# Nanobody variants against a DUF427 domain-containing protein

Target, a DUF427 domain-containing protein from Pseudomonadota: MQPKTDRVIRILPHPARLRVCWRGHVIADTTGALILHEGSYPAVHYIPRADIDMTMLKKTATVTSCPFKGEAVYFSLHSDDATAPDVAWSYEKPFPNVGQISGHLAFDAKVVEFIENNTP

Starting nanobody, numbered sequentially along the chain: EVQLVESGGGLVQPGGSLRLSCAASGFTFSDYAMSWVRQAPGKGLEWIGRIDTDGDTEYNPSLQSLVTISRDNSKNTLYLQMNSLRAEDTATYYCARVLGGDLGMDYWGQGTTVTVSS

This is the structural model for those sequences.
């Protein structure tokens, strides 16, 4: 049974190198990010897990359900002296219409800094 | 503990109107976007719409002419107004708290049942 998908979601490749920084740490550095557009929400960067420093992330017990994307699991960022709780999420088994974001994480733009570089 | 409790369901005649309520407790209600979702018997979940912390709404396009979502932050209450009800609107209606910057819902109510029948 397919979930209802009457909301337009567009997923496009991000055109440039993207870094995610938090408290002086580079969390991610990628040329393979995706941009997800959904309804009236601001666009969200989805970053391949391979380009993320996963040693700084801990999976938490938080889980959400999205009727259009599926179930998301959450991660907190940790450093020696700080924690950003539930700052990142991932749809591990997204619905087929958004299957492209499998294996990717998104980060809360209010907590982390996104740095775009003009790279080829 | 986060709690969401829907009420206002029941039997209603075709063409009628109904307002559902969702009482929230255990969190700062005004800090969260909220959503309504329904499930007709034997069907999957159908998203109705959401309301953001500032009162902006977004609706499922197939339902937008029939529903209005509102919130009263002073009463920690979410509302769903439904008009011109039809037999296909028979469902269990759930409210849910939206987490983060997308439509991910971490806490759901138990649901309230609406039956549209003559």
């Amino acid at each position: 049974m397919q979930p209802k998908t009457d909301r337009v979601i567009r997923i496009l490749p991000h055109p440039a190198r993207l870094r995610v920084c938090w408290r002086g740490h580079v969390i991610a550095d990628t040329t393979g990010a995706l941009i997800l557009h959904e309804g009236s929400y601001p666009a969200v960067h989805y970053i391949p897990r391979a380009d993320i420093d996963m040693t700084m992330l801990k999976k938490t017990a938080t889980v959400t359900s999205c009727p259009f994307k599926g179930e998301a699991v959450y991660f907190s960022l940790h450093s020696d002296d700080a924690t950003a709780p539930d700052v990142a999420w991932s749809y591990e088994k997204p619905f087929p219409n958004v299957g492209q974001i499998s294996g990717h994480l998104a980060f809360d733009a209010k907590v982390v800094e996104f740095i775009e570089n003009n790279t080829p | 503990e986060v709690q969401l409790v829907e009420s206002g369901g029941g039997l209603v005649q075709p063409g009628g109107s109904l307002r559902l309520s969702c009482a929230a407790s255990g969190f700062t209600f005004s800090d969260y976007a909220m959503s309504w979702v329904r499930q007709a018997p034997g069907k999957g979940l159908e998203w109705i719409g959401r309301i953001d912390t500032d009162g902006d709404t977004e609706y499922n396009p197939s339902l937008q002419s029939l529903v209005t979502i509102s919130r009263d932050n002073s009463k920690n209450t979410l509302y769903l107004q439904m008009n011109s009800l039809r037999a296909e609107d028979t469902a269990t209606y759930y409210c849910a708290r939206v987490l983060g910057g997308d439509l991910g819902m971490d806490y759901w109510g138990q649901g309230t049942t609406v039956t549209v029948s003559s």

Every structure and binding outcome here was computed, and none was measured.

## 1. E58->D

In the prediction, E58->D seemed not to matter for binding. In the binder's CDR2, E58 had formed a salt bridge with target R7. The shorter aspartate instead touched and hydrogen-bonded to target S40, perhaps an even trade. The parent sequence kept E58.

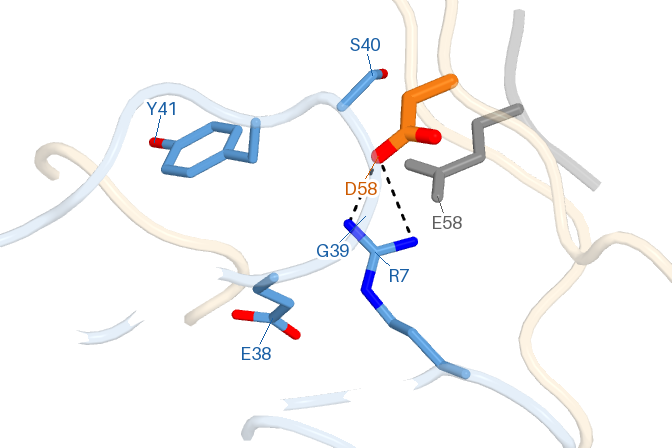
E58->D near target R7, S40 and Y41, with the old side chain gray, the new one orange and target residues blue. Dashes in these pictures mark polar contacts in a single prediction; some don't hold up in repeat predictions, and the text doesn't count them.

## 2. G104->R

G104->R rendered the nanobody a stronger predicted binder. This CDR3 glycine had only grazed target T64, S65 and C66. Arginine lay against target T64 and W89 and hydrogen-bonded to Y74, which plausibly explained the gain. The pose shifted, bringing binder G101 and L103 to target R7, while binder L99 lost its packing and D102 exchanged its salt bridge to target K69 for a backbone hydrogen bond. This design became the parent sequence.

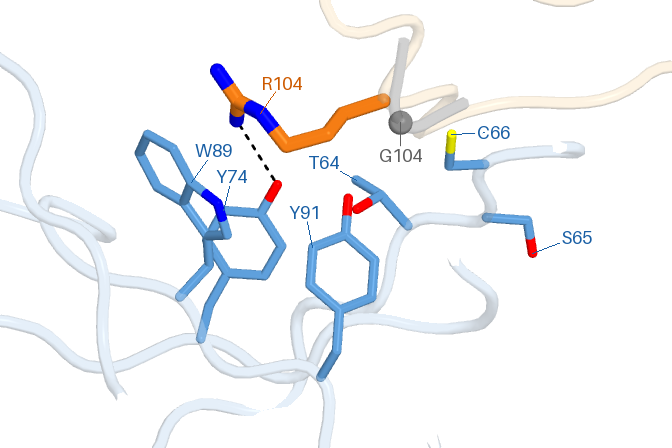
G104->R beside target T64, Y74 and W89.

## 3. L103->I

Variant L103->I behaved as a poorer binder in the model and was dropped. The CDR3 leucine had rested on target R7 and F68, whereas isoleucine met Y41, C66, P67 and F68. Branching nearer the backbone may have displaced the loop, since the pose moved and hydrogen bonds to target R7, Y41 and K69 disappeared.

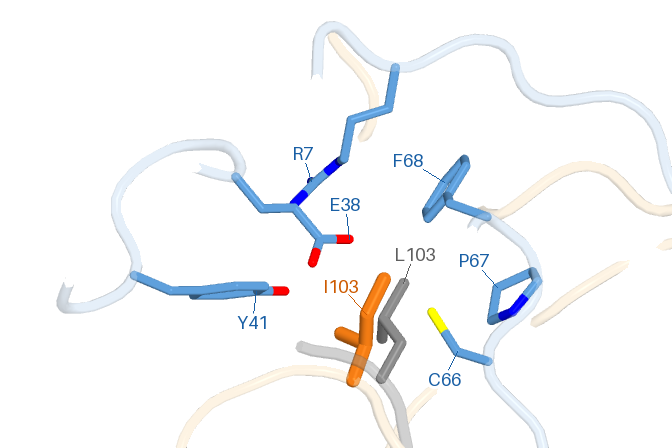
L103->I among target R7, Y41, P67 and F68.

## 4. R104->K

The R104->K variant's predicted affinity fell sharply, and no reliable binding pose emerged. Lysine retained the positive charge but lacked arginine's flat guanidinium group, which may have suited target W89 and Y74 better.

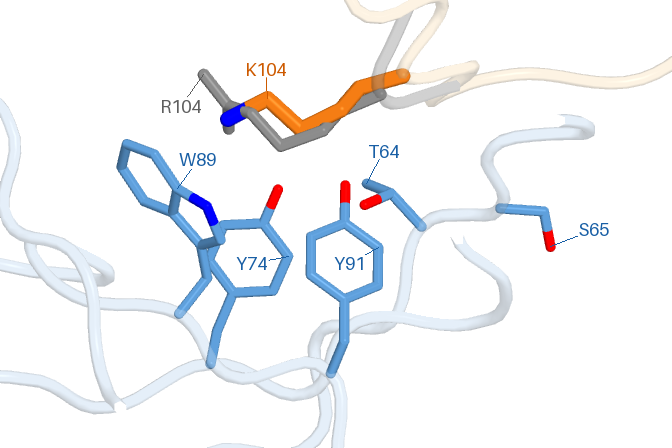
R104->K near target T64, Y74 and W89.

## 5. L103->Y + R104->E

L103->Y + R104->E seemed to hurt modelled binding, and the nanobody adopted a different pose. Binder Y103 contacted target Y41, P42 and V44 in place of R7 and F68. Binder E104 gave up arginine's contacts, touched target C66 and formed a salt bridge with K69, but also approached the like-charged target E38. Either change could have contributed, and neither was kept.

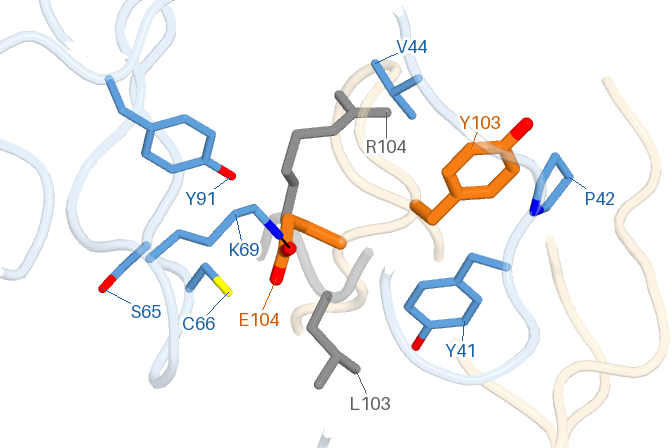
L103->Y + R104->E with target Y41, P42, V44, C66 and K69.

## 6. L103->Y

L103->Y alone left the binder with far lower predicted potency. The complex could not be modelled with confidence, so there were no dependable new contacts to examine. A large, rigid ring may have fitted poorly where leucine had met target R7 and F68.

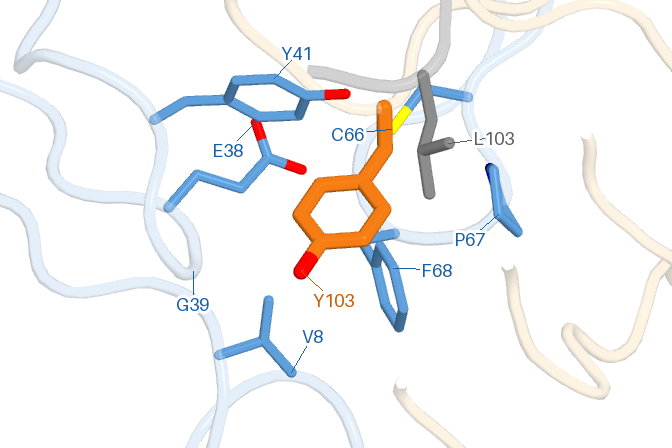
L103->Y near target Y41, P67 and F68.

## 7. R104->D

Variant R104->D was modelled as a severely compromised binder with no trustworthy pose. The short, negative aspartate probably could not replace arginine's reach to target T64, Y74 and W89.

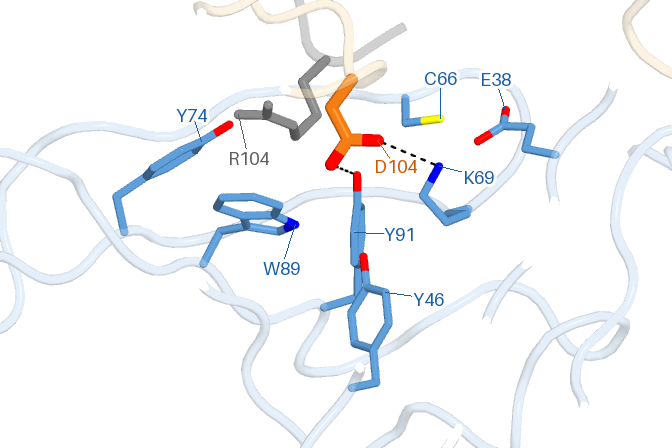
R104->D with target E38, K69, Y74 and W89.

## 8. R104->K + D106->Y

The computed affinity of R104->K + D106->Y dropped steeply, and its placement was uncertain. In CDR3, D106 had only skimmed target V63 and T64. Lysine alone had already caused a large loss, so the tyrosine's effect could not be separated.

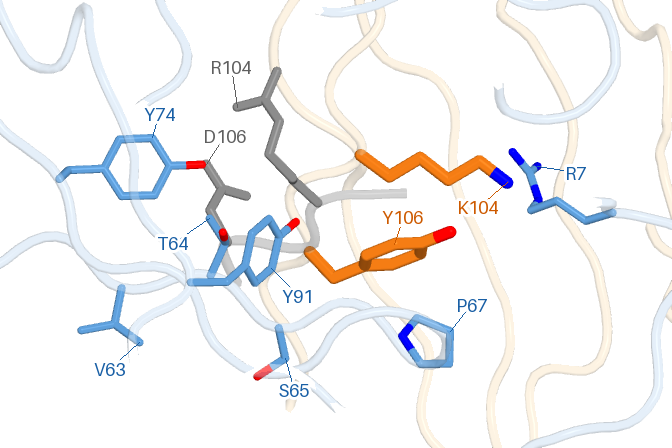
R104->K + D106->Y laid onto the parent sequence's pose, near target V63, T64 and Y74.

## 9. R50->W + M105->T

R50->W + M105->T seemed to hurt predicted binding badly, leaving the pose unresolved. In CDR2, R50 had packed against and hydrogen-bonded to target Y41, despite lying near the positive target R7. In CDR3, M105 had paired backbone to backbone with target S65 and covered P67. Bulky tryptophan or beta-branched threonine could have disturbed these contacts, but neither was tested alone.

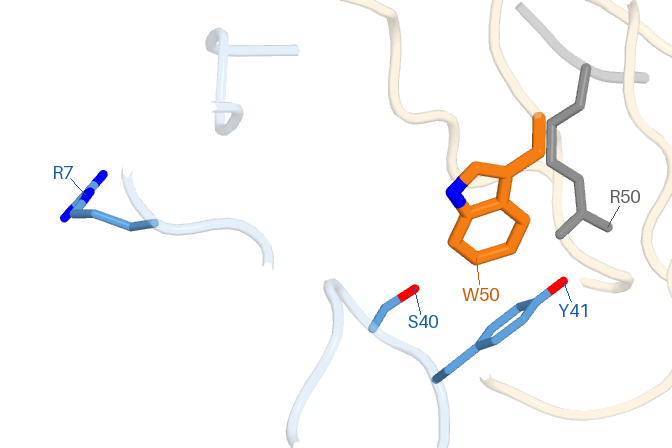
R50->W beside target R7, S40 and Y41.

## 10. L99->Y

L99->Y made the binder more potent in the prediction. The CDR3 leucine had scarcely reached target T64 and Y74. Tyrosine packed against both, added T62 and hydrogen-bonded to target D86, suggesting that a ring with a polar tip suited this patch.

As the pose adjusted, binder W47 met target R7, and binder D102 and L103 took over from R50 in packing against target Y41. Backbone hydrogen bonds to target R7 and K69 were lost. Y99 joined R104 in the parent sequence.

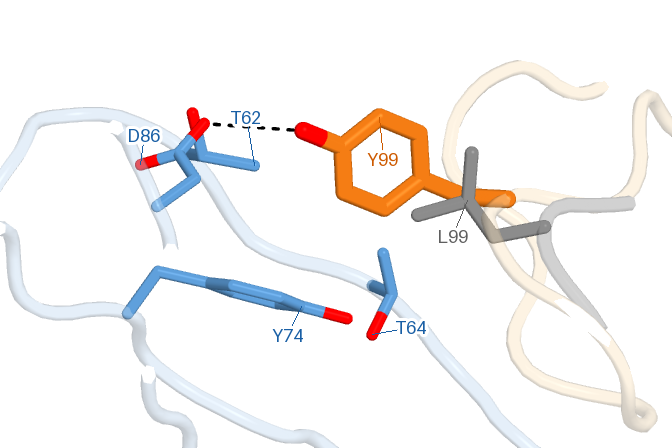
L99->Y among target T62, T64, Y74 and D86.

## 11. G101->A

Variant G101->A behaved as a weaker predicted binder and was set aside. Glycine and alanine at this CDR3 position both only brushed target Y41, so the contacts did not explain the loss.

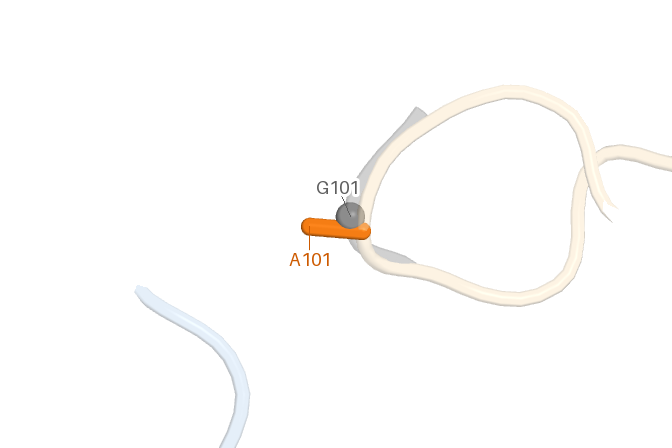
G101->A, with no target residue close enough to be drawn.

## 12. G101->A + R104->G

The modelled affinity of G101->A + R104->G increased. Removing arginine gave up its contacts with target T64, Y74, W89 and Y91, but binder A101 now settled against target W89 and D108. Binder D102 also reached W89 and regained its salt bridge to target K69, leaving Y41. Binder Y99 lost its packing on target Y74, as did L103 on target F68.

Alanine had been unfavorable alongside R104, so removing the long side chain probably freed the W89 surface for other loop residues. Both changes entered the parent sequence.

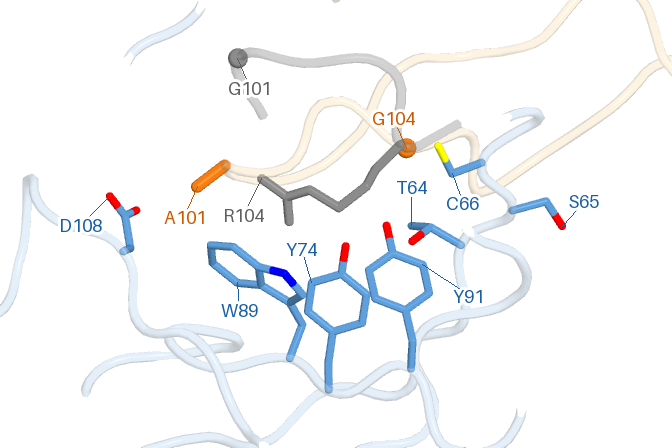
G101->A + R104->G with target T64, W89, Y91 and D108.

## 13. L103->I

On the new parent sequence, L103->I seemed to hurt computed binding greatly. Both side chains contacted target Y41, but binder E58 lost its salt bridge to target R7. Like-charge pairings with target R7 and E38 also vanished, so the contacts only partly explained so large a decline.

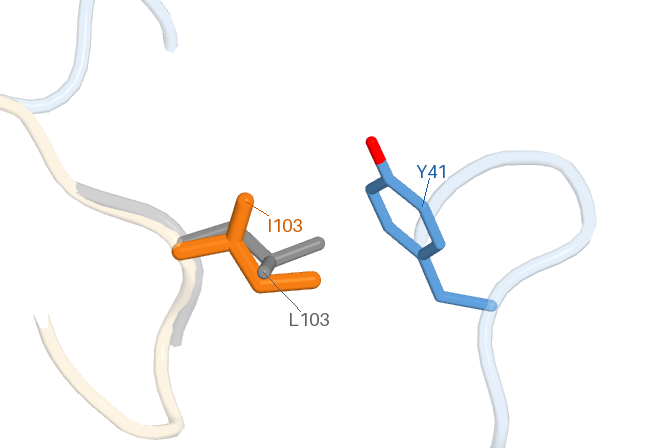
L103->I beside target Y41.

## 14. Y99->F

Y99->F rendered the binder less potent in the model. Phenylalanine kept the packing with target T62, T64 and D86 and added Y74, but could not hydrogen-bond to D86. The hydroxyl therefore appeared to be worth more than the extra packing, and Y99 stayed.

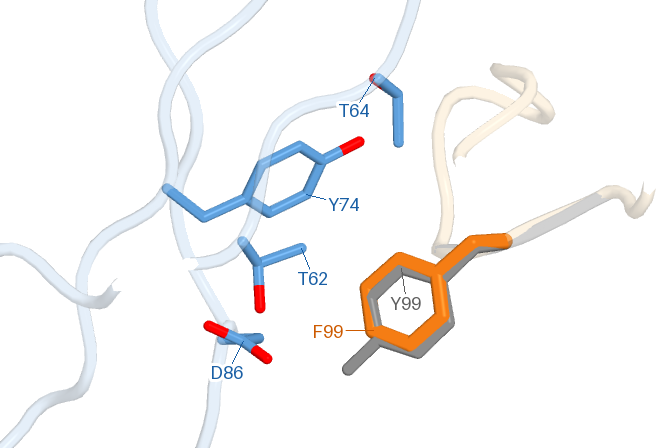
Y99->F among target T62, T64, Y74 and D86.

## 15. G104->F

Variant G104->F came out as a much poorer predicted binder, without a credible pose. Glycine had made only glancing contact with target T64 and S65, and a phenyl ring may have crowded the rearranged CDR3.

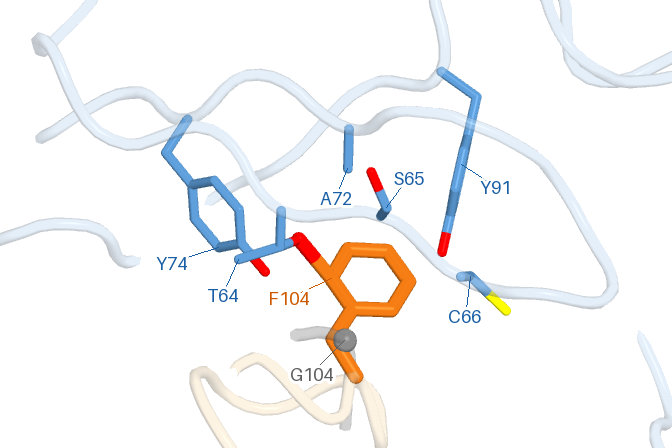
G104->F near target T64, S65, Y74 and Y91.

## 16. D102->W

The D102->W variant's expected affinity was roughly maintained. In CDR3, D102 had formed a salt bridge with target K69, touched W89 and hydrogen-bonded to Y91, though close to the negative E38. Tryptophan instead lay on target Y41 and P42, with a backbone hydrogen bond to K69.

Elsewhere, contacts with target Y74 and F68 appeared, while binder E46 lost its salt bridge to target K4 and binder W47 left target R7. The gains and losses apparently balanced, and the parent sequence kept D102.

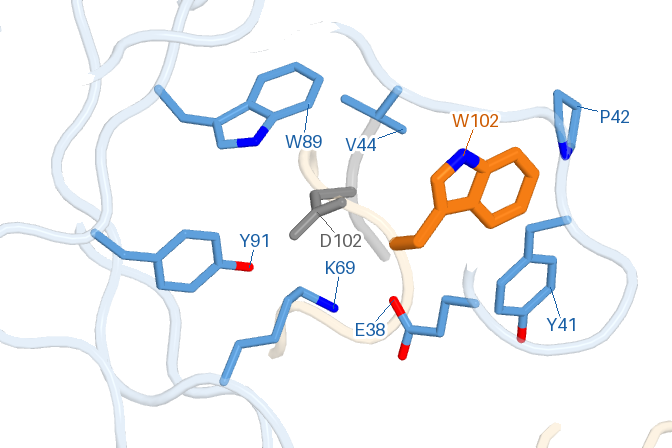
D102->W with target E38, Y41, P42, K69 and Y91.

## 17. G104->L

G104->L seemed to damage predicted binding severely, and the nanobody could not be placed reliably. Like phenylalanine, leucine may have taken up space near target T64 and S65 that the loop now needed.

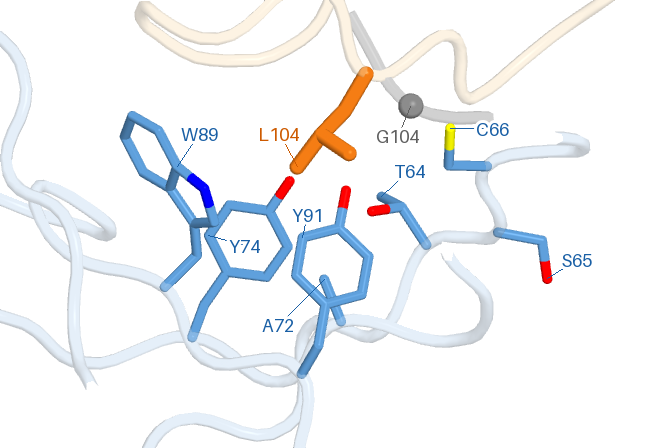
G104->L near target T64, S65, Y74 and W89.

## 18. D106->H

D106->H left the binder far less potent by prediction, with no well-defined pose. Histidine removed a negative charge and added bulk, but aspartate's faint contacts with target V63 and T64 did not explain the loss. A role in shaping CDR3 remained possible.

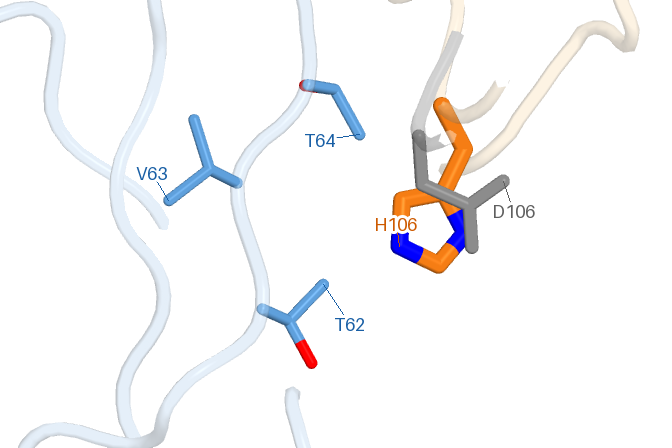
D106->H beside target T62, V63 and T64.

## 19. G104->M

Variant G104->M behaved as a heavily compromised binder in the model. Methionine reached target T64 and W89, as arginine once had, and binder Y99 regained target Y74. However, the pose shifted, separating binder E46 from target K4 and binder E58 from target Y41. Those losses probably outweighed the local packing.

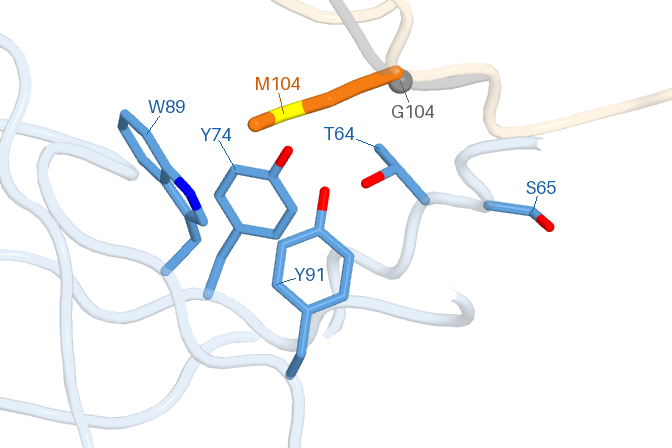
G104->M near target T64, Y74 and W89.

## Final sequence and target preferences

Design 12 was the best overall, with far better predicted binding than the start. It carried L99->Y + G101->A, position 104 having returned to glycine.

Final nanobody: EVQLVESGGGLVQPGGSLRLSCAASGFTFSDYAMSWVRQAPGKGLEWIGRIDTDGDTEYNPSLQSLVTISRDNSKNTLYLQMNSLRAEDTATYYCARVYGADLGMDYWGQGTTVTVSS

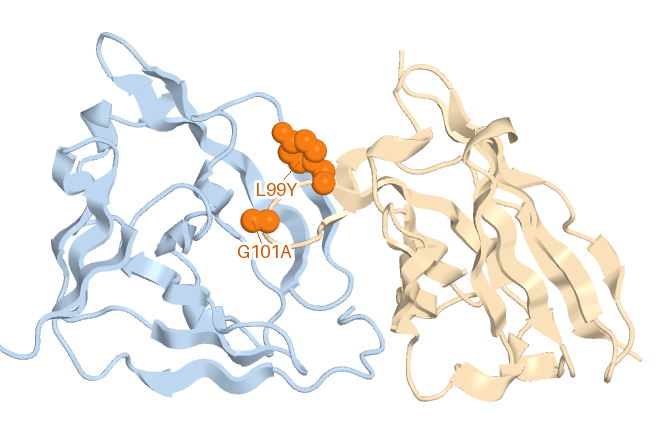
The final complex, with the target pale blue, the binder pale orange and the side chains from L99->Y + G101->A as orange spheres.

The predictions favored an interface led by CDR3. Binder position 99 did best with a ring against target T62 and T64 and a hydroxyl for D86. A small A101 fitted target W89 and D108 when paired with G104. Binder L103 met target Y41, and M105 supplied backbone pairing with target S65 and hydrophobic cover for P67. Binder position 102 accepted either aspartate, facing target K69 and Y91, or tryptophan, facing Y41 and P42.

Outside CDR3, the favored model paired the acidic binder residues E46 and E58 with target K4 and R7. Binder R50 and N60 hydrogen-bonded to target Y41 and D6, respectively. The framework's aromatic W47 covered target R7, P67 and F68, and its W108 rested on target S65.

The predictions argued against isoleucine or tyrosine at binder position 103, phenylalanine at 99 and histidine at 106. Position 104 depended on its neighbors. With G101, arginine was favored and lysine or aspartate could not replace it. With A101, glycine was preferred over every larger residue tried.